The starting design is an 86-residue minibinder that lays two helices against a bacterial putative pre-16S rRNA nuclease. Every structure and effect described here is predicted; none comes from measurement.

Target: MKYLGIDYGTRRLGLAVSGELDFSYPLAVIENTETLLSDIEKICKDNKIESIVIGESKDFAQNDNEIMTEVREFKAKLEESLGLPVHLHPEFLTSMEAERLQGSNSLNDASAAALILKSYLDTINNKNNNI

Starting binder: SQEEAMEQLEMYIAFLEERVNSYSISKKELEDDIFKLAKRFENKLDELYKSGKDIKEYFEIKEQYLYFLELSKKLFKKFEEVQAQQ

Predicted structure:
Amino acid sequence: MKYLGIDYGTRRLGLAVSGELDFSYPLAVIENTETLLSDIEKICKDNKIESIVIGESKDFAQNDNEIMTEVREFKAKLEESLGLPVHLHPEFLTSMEAERLQGSNSLNDASAAALILKSYLDTINNKNNNI
Amino acid sequence: SQEEAMEQLEMYIAFLEERVNSYSISKKELEDDIFKLAKRFENKLDELYKSGKDIKEYFEIKEQYLYFLELSKKLFKKFEEVQAQQ
């Protein structure tokens, strides 16, 4: 199954993709404009995407309700427009990732999306122990 | 296509290399990521071998895996070089 990972921001989105062997890599950064849905539709078609994962920031617990509202509306629009499953996945960093972000030039948005998607795929693959 | 699959491996390795160069990945994390993908390749090849149905796909995946191993060796060498910098 081929996934698109999204790091959603009010100004721009980081995008990442994965393939059949569940490895993820950065794809692009795009602007959050009025054409966002059609831009994502084209990317999904061009990359044969079958499912979408959007990062859910833990910073939402710090009363940033506008971002949560935007993310939920975006998810609903994607599901309606594309007919693809859209999953929210918690964005929290390992201690190593947090250290890198705090002390570096910054992880670009596409690389952040790749880490979100990696975390999601690692989670669903660890369910291989289900009975 | 086979060319697209090879490009995807290059993009994945480039992503890991960027994290190596920026000190954004530990040796253990790099090893774990490479091992997971290697295991997925091996499982896919084993599945294709046992099915016996698609010899062309078997050899395409085997070629991708050999290329991935080559890229991985260069990446670990790069990791050691980066870590050796003062």

On the binder's first helix, Q8, L9, M11 and Y12 cover a target strand carrying F23 and Y25, while F15 nestles against the target's P26, S111, A114 and L115. On the second helix, L37, R40 and F41 surround the target's L21, and D33 and K36 form salt bridges with the target's K118 and D122. Each mutant is compared with its parent, the best design up to that point.

## Mutant 1: Y12F/Y23F

On a quick pass, Y12F/Y23F seems to hurt predicted binding badly. In the parent, Y12 on helix 1 rests against the target's F23, and the binder's loop residue Y23 grazes the target's R100. Each substitution removes only a hydroxyl, yet the mutant has no reliable placement. The contacts do not explain why.

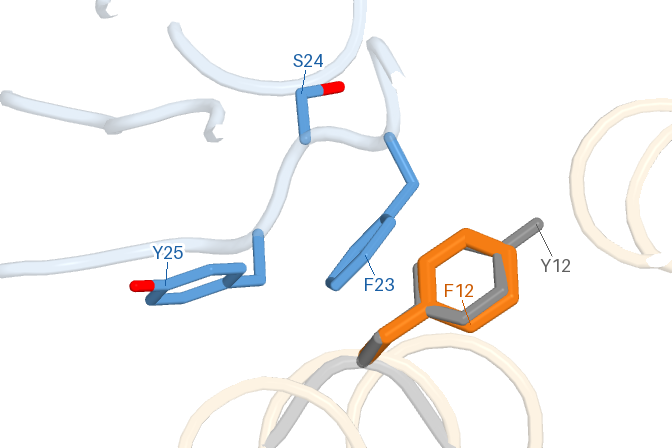
Y12F overlaid on the parent's pose near target F23, S24 and Y25, with the old side chain gray, the new one orange and target residues blue. These views use one predicted model apiece and draw its polar contacts as dashes; the discussion ignores those that don't recur across predictions.

## Mutant 2: E57R

After E57R, the binder is predicted to bind tighter. E57, on helix 3, had no lasting contact, whereas arginine forms a salt bridge with the target's E20. Reversing the charge near an acid plausibly accounts for the gain. The pose also shifts, so that the binder's K44 meets the target's L21 and L37 leaves it. This mutant becomes the parent.

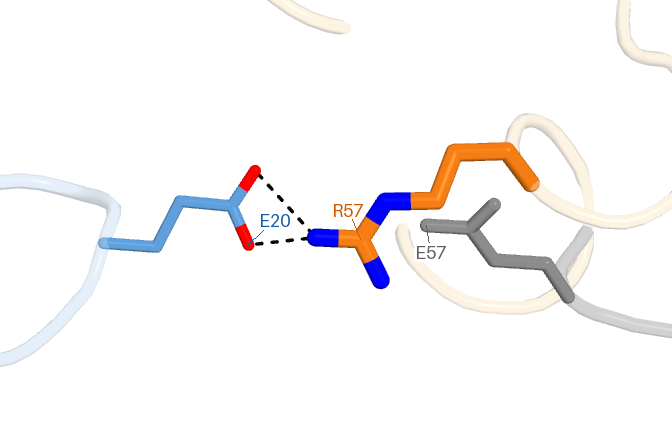
E57R beside target E20.

## Mutant 3: S22N/K44A

Here is the call for S22N/K44A: computed binding is sharply down. The binder's S22, on helix 1, had no regular partner, but K44 on helix 2 lay against the target's L21. Alanine cannot reach as far, which may be why docking becomes uncertain, although S22N could contribute.

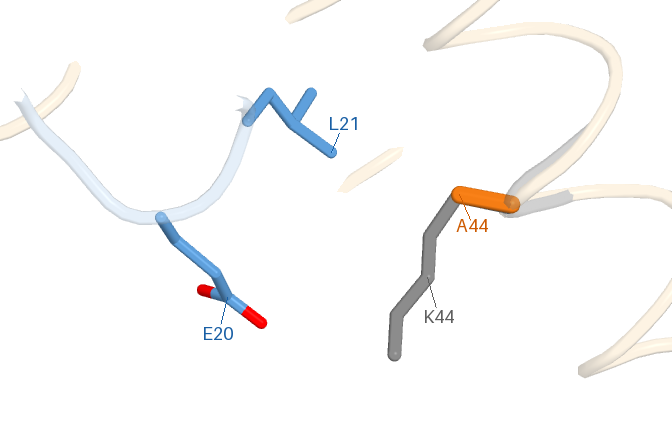
K44A overlaid on the parent's pose near target E20 and L21.

## Mutant 4: Y12E/E18D

In the Y12E/E18D mutant, the modelled bond with the target is much weaker than in the parent, and no dependable pose emerges. On helix 1, Y12 loses the ring that met the target's F23, and E18, which only brushed the target's S111, is shortened. A charge against phenylalanine is a likely cost, though neither substitution is tested alone.

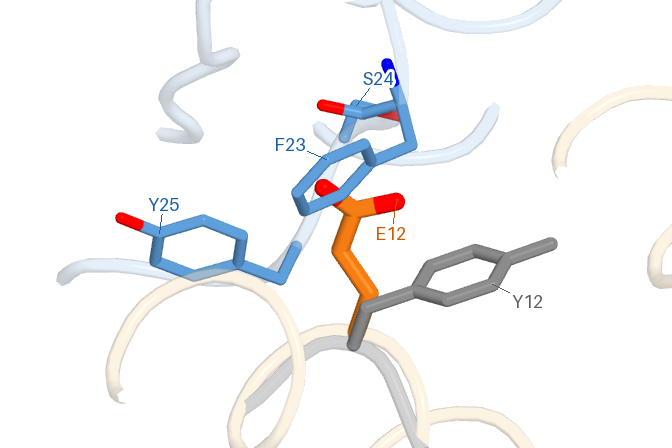
Y12E overlaid on the parent's pose near target F23, S24 and Y25.

## Mutant 5: Q8K/R19P

Q8K/R19P seems to do heavy damage to predicted binding. Q8 lay across the target's F23 and Y25, while R19 only skimmed the target's L115. Proline may disrupt helix 1, and lysine adds a charge beside aromatic rings. Either could explain why the mutant finds no convincing position.

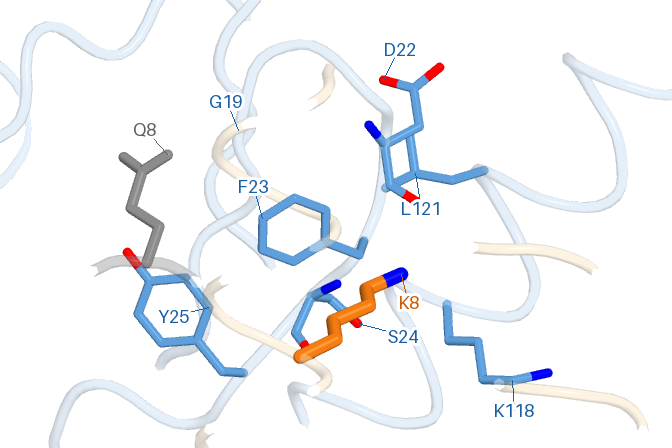
Q8K overlaid on the parent's pose, with nearby target residues including F23 and Y25.

## Mutant 6: V20I/S24A

After V20I/S24A, the binder likely binds tighter in the model. Position 20, on helix 1, has no persistent contact before or after. In the binder's loop, S24 grazed the target's S104, whereas A24 sits against the target's R100; the binder's R40 also stops leaning on the target's D22. A snugger loop or better internal packing could be responsible. Both substitutions are carried forward.

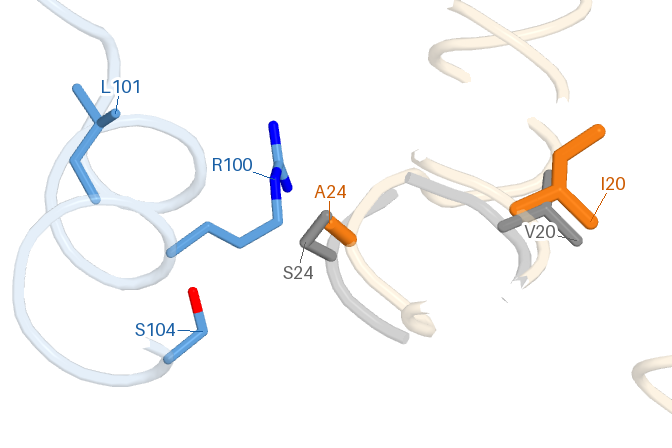
S24A and V20I, with target R100, L101 and S104.

## Mutant 7: Y23R

The call for Y23R is that predicted binding is down. Neither tyrosine nor arginine at this binder loop position holds a lasting contact with the target, so the contacts leave the loss unexplained. The parent stays.

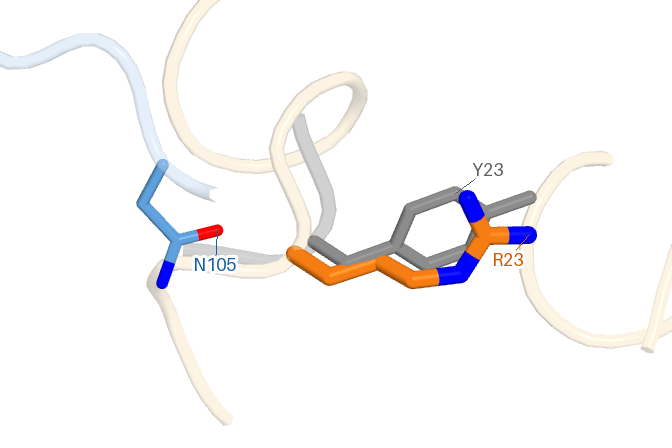
Y23R near target N105.

## Mutant 8: F15Y/I25R

With F15Y/I25R, the computed bond is far weaker than the parent's, and the placement is unreliable. F15 occupied the largely nonpolar patch formed by the target's P26, S111, A114 and L115, which may have no room for a hydroxyl. The binder's loop residue I25 made no regular contact, but charging it could disturb the fold.

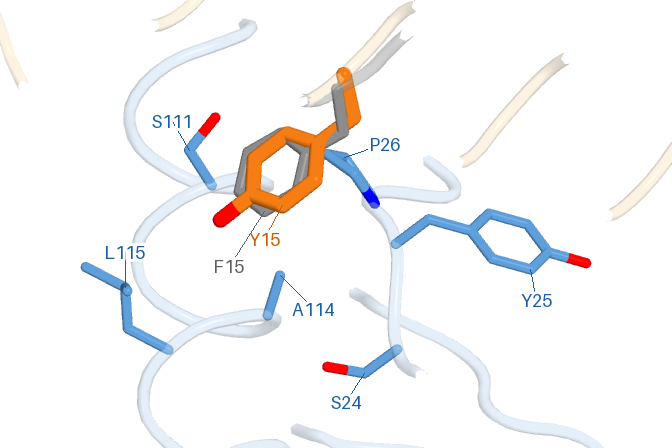
F15Y among target residues including P26, S111, A114 and L115.

## Mutant 9: F15A/A24W

At first look, F15A/A24W hurts predicted binding severely. Alanine strips the ring from that same patch, while tryptophan adds bulk where the binder's A24 met the target's R100. A gap at one site or crowding at the other could leave the mutant without a trustworthy pose.

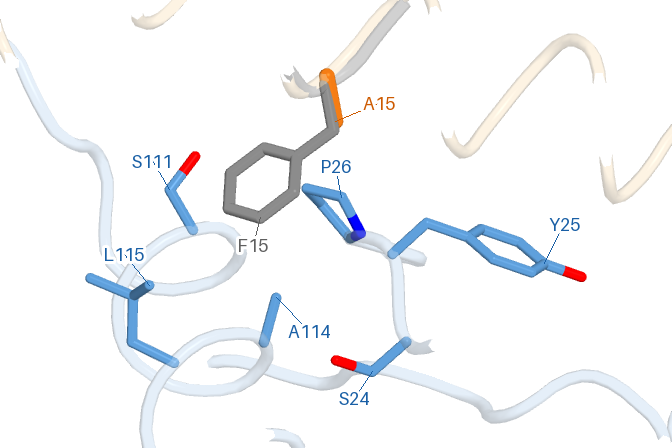
F15A overlaid on the parent's pose near target P26, S111, A114 and L115.

## Mutant 10: R57Y

After R57Y, the binder is expected to bind much more loosely. Tyrosine still reaches the target's E20 from helix 3, but a hydrogen bond replaces the salt bridge. Losing the charge may be part of the cost.

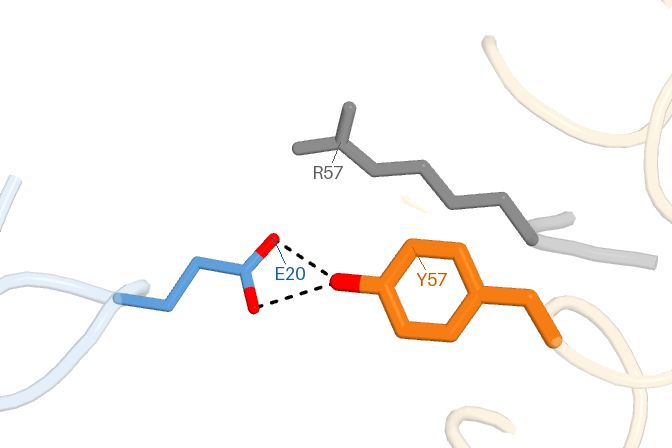
R57Y beside target E20.

## Mutant 11: R57K

For R57K, the call is that modelled binding is far down. Lysine keeps the salt bridge with the target's E20, and the binder's R40 even regains the target's D22, so the contacts do not account for the drop. Positive charge alone appears insufficient; arginine's reach and broad guanidinium group may matter.

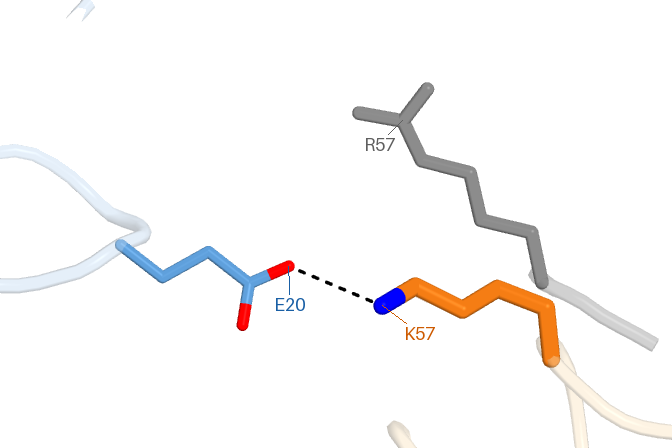
R57K beside target E20.

## Mutant 12: Q8D/M11N

In the Q8D/M11N mutant, the predicted bond is stronger than in the parent. On helix 1, D8 keeps glutamine's contacts with the target's F23 and Y25, and adds a salt bridge to its K2, a hydrogen bond to Y25 and contact with G19. N11 rests on Y25 as methionine did. The binder's E4 now pairs with the target's K48, and F15 also reaches Y25. The acid at position 8 looks well matched, but the credit belongs to the pair, which is carried forward.

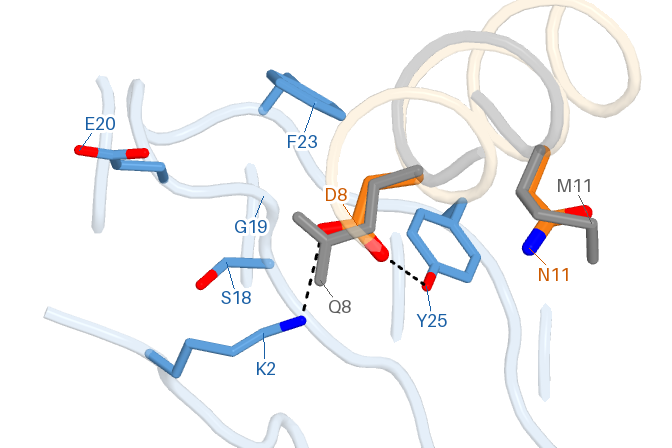
Q8D and M11N, with target residues including K2, G19, F23 and Y25.

## Mutant 13: L9K/E29K

L9K/E29K seems to cut predicted binding steeply, with no clear docking arrangement. L9, on helix 1, lay against the target's F23, while E29 on helix 2 had no consistent partner in this parent. Charging a hydrophobic contact is the likelier cause, though it is not isolated.

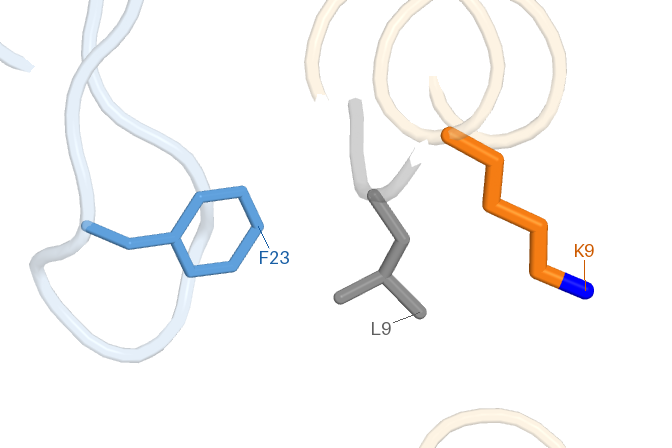
L9K overlaid on the parent's pose near target F23.

## Mutant 14: L9N/D33E

After L9N/D33E, the binder likely binds far more loosely, and the model cannot place it with confidence. Asparagine offers the target's F23 less nonpolar surface than leucine did. On helix 2, glutamate keeps the charge of D33, but its extra length might misalign the salt bridge with the target's K118.

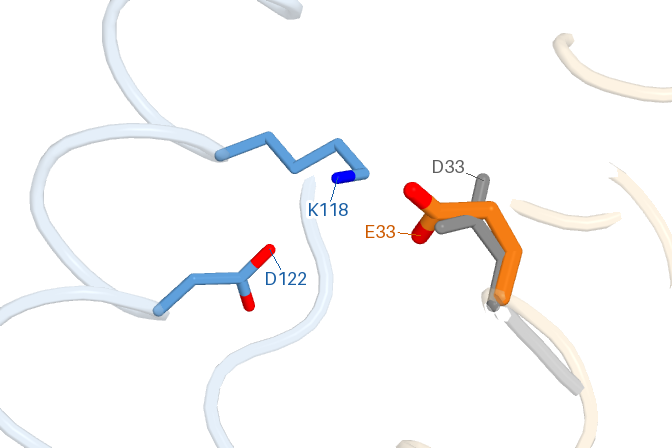
D33E overlaid on the parent's pose near target K118 and D122.

## Mutant 15: L9E/F15E

The call for L9E/F15E is a large fall in computed binding. L9 covered the target's F23, and F15 the patch running from its Y25 to L115. Burying carboxylates at these sites would be costly, which probably explains the uncertain pose.

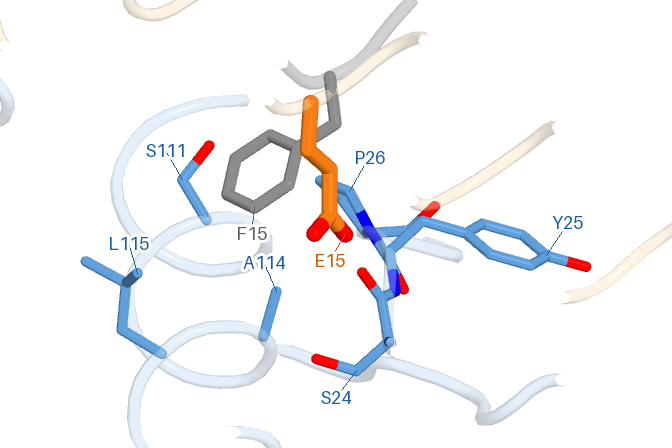
F15E overlaid on the parent's pose near target Y25, P26, A114 and L115.

## Mutant 16: L9Y/R19N

With L9Y/R19N, the predicted bond is much weaker than the parent's, and the docking is unresolved. Tyrosine may be too bulky where L9 met the target's F23. Further along helix 1, R19 formed a salt bridge with the target's E97 in this parent, which neutral asparagine cannot reproduce.

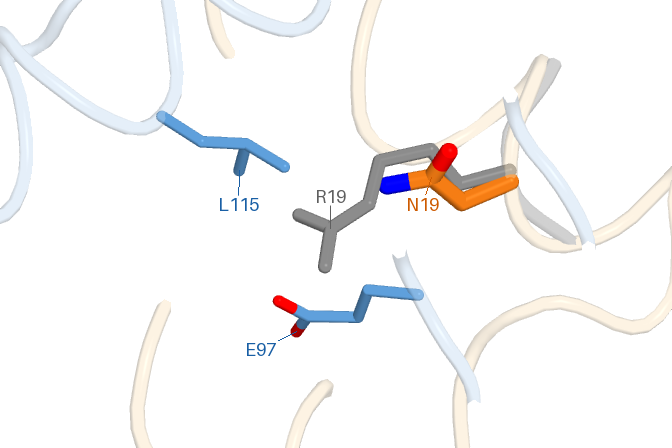
R19N overlaid on the parent's pose near target E97 and L115.

## Mutant 17: D33E/F41P

D33E/F41P seems to harm modelled binding greatly, leaving no credible pose. D33 paired with the target's K118, and F41 covered its L21. Proline removes that ring and probably distorts helix 2. D33E never appears alone, so its own effect is unknown.

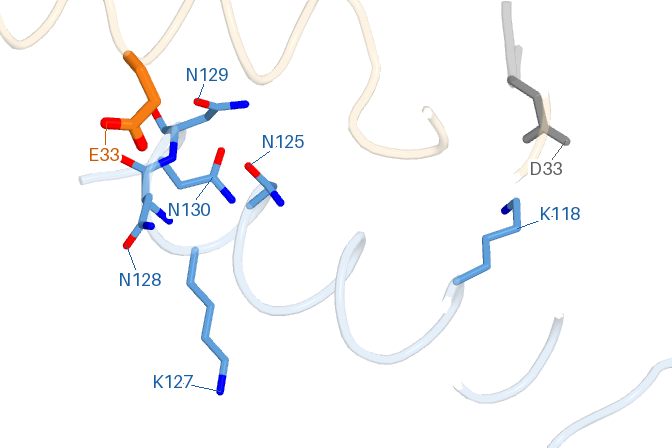
D33E overlaid on the parent's pose, with target residues including K118 and N125.

## What the target wants

The best design overall is mutant 12, which carries Q8D/M11N/V20I/S24A/E57R. It is predicted to bind far better than the starting design, with a confidently modelled interface.

Final binder: SQEEAMEDLENYIAFLEERINSYAISKKELEDDIFKLAKRFENKLDELYKSGKDIKRYFEIKEQYLYFLELSKKLFKKFEEVQAQQ

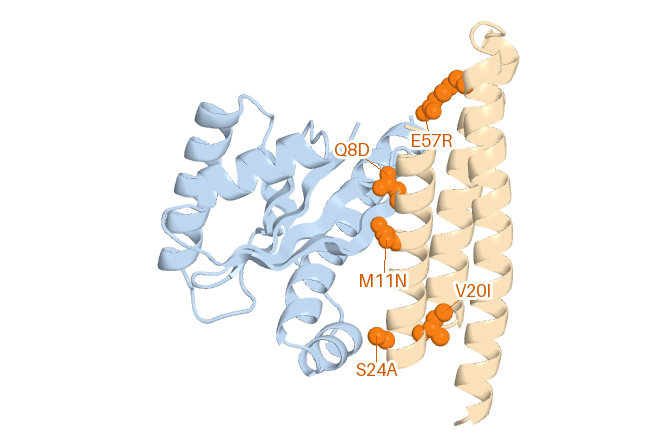
The final complex, with the target pale blue, the binder pale orange and side chains that differ from the start as orange spheres.

The predictions favor a hydrophobic center. The binder's L9, Y12 and L37 cover the target's F23, F15 fills the patch between the target's P26 and L115, and F41 joins the long side chains of R40 and K44 around the target's L21. Every mutant altering position 9, 12 or 15 fares much worse, although each carries two substitutions.

Around that center, the predictions favor complementary charges. Binder acids at 4, 8 and 33 face the target's K48, K2 and K118, while R19 faces its E97, and K36 and R40 its D122. The clearest evidence is for arginine at 57, opposite the target's E20, where glutamate, tyrosine and lysine all do worse. Small residues, N11 and A24, are accommodated beside the target's Y25 and R100.

The models argue against polar or charged replacements in the hydrophobic center, prolines in the contacting helices, and arginine at binder position 23. Even conservative substitutions deserve caution, since R57K keeps its salt bridge and still loses much of its predicted binding.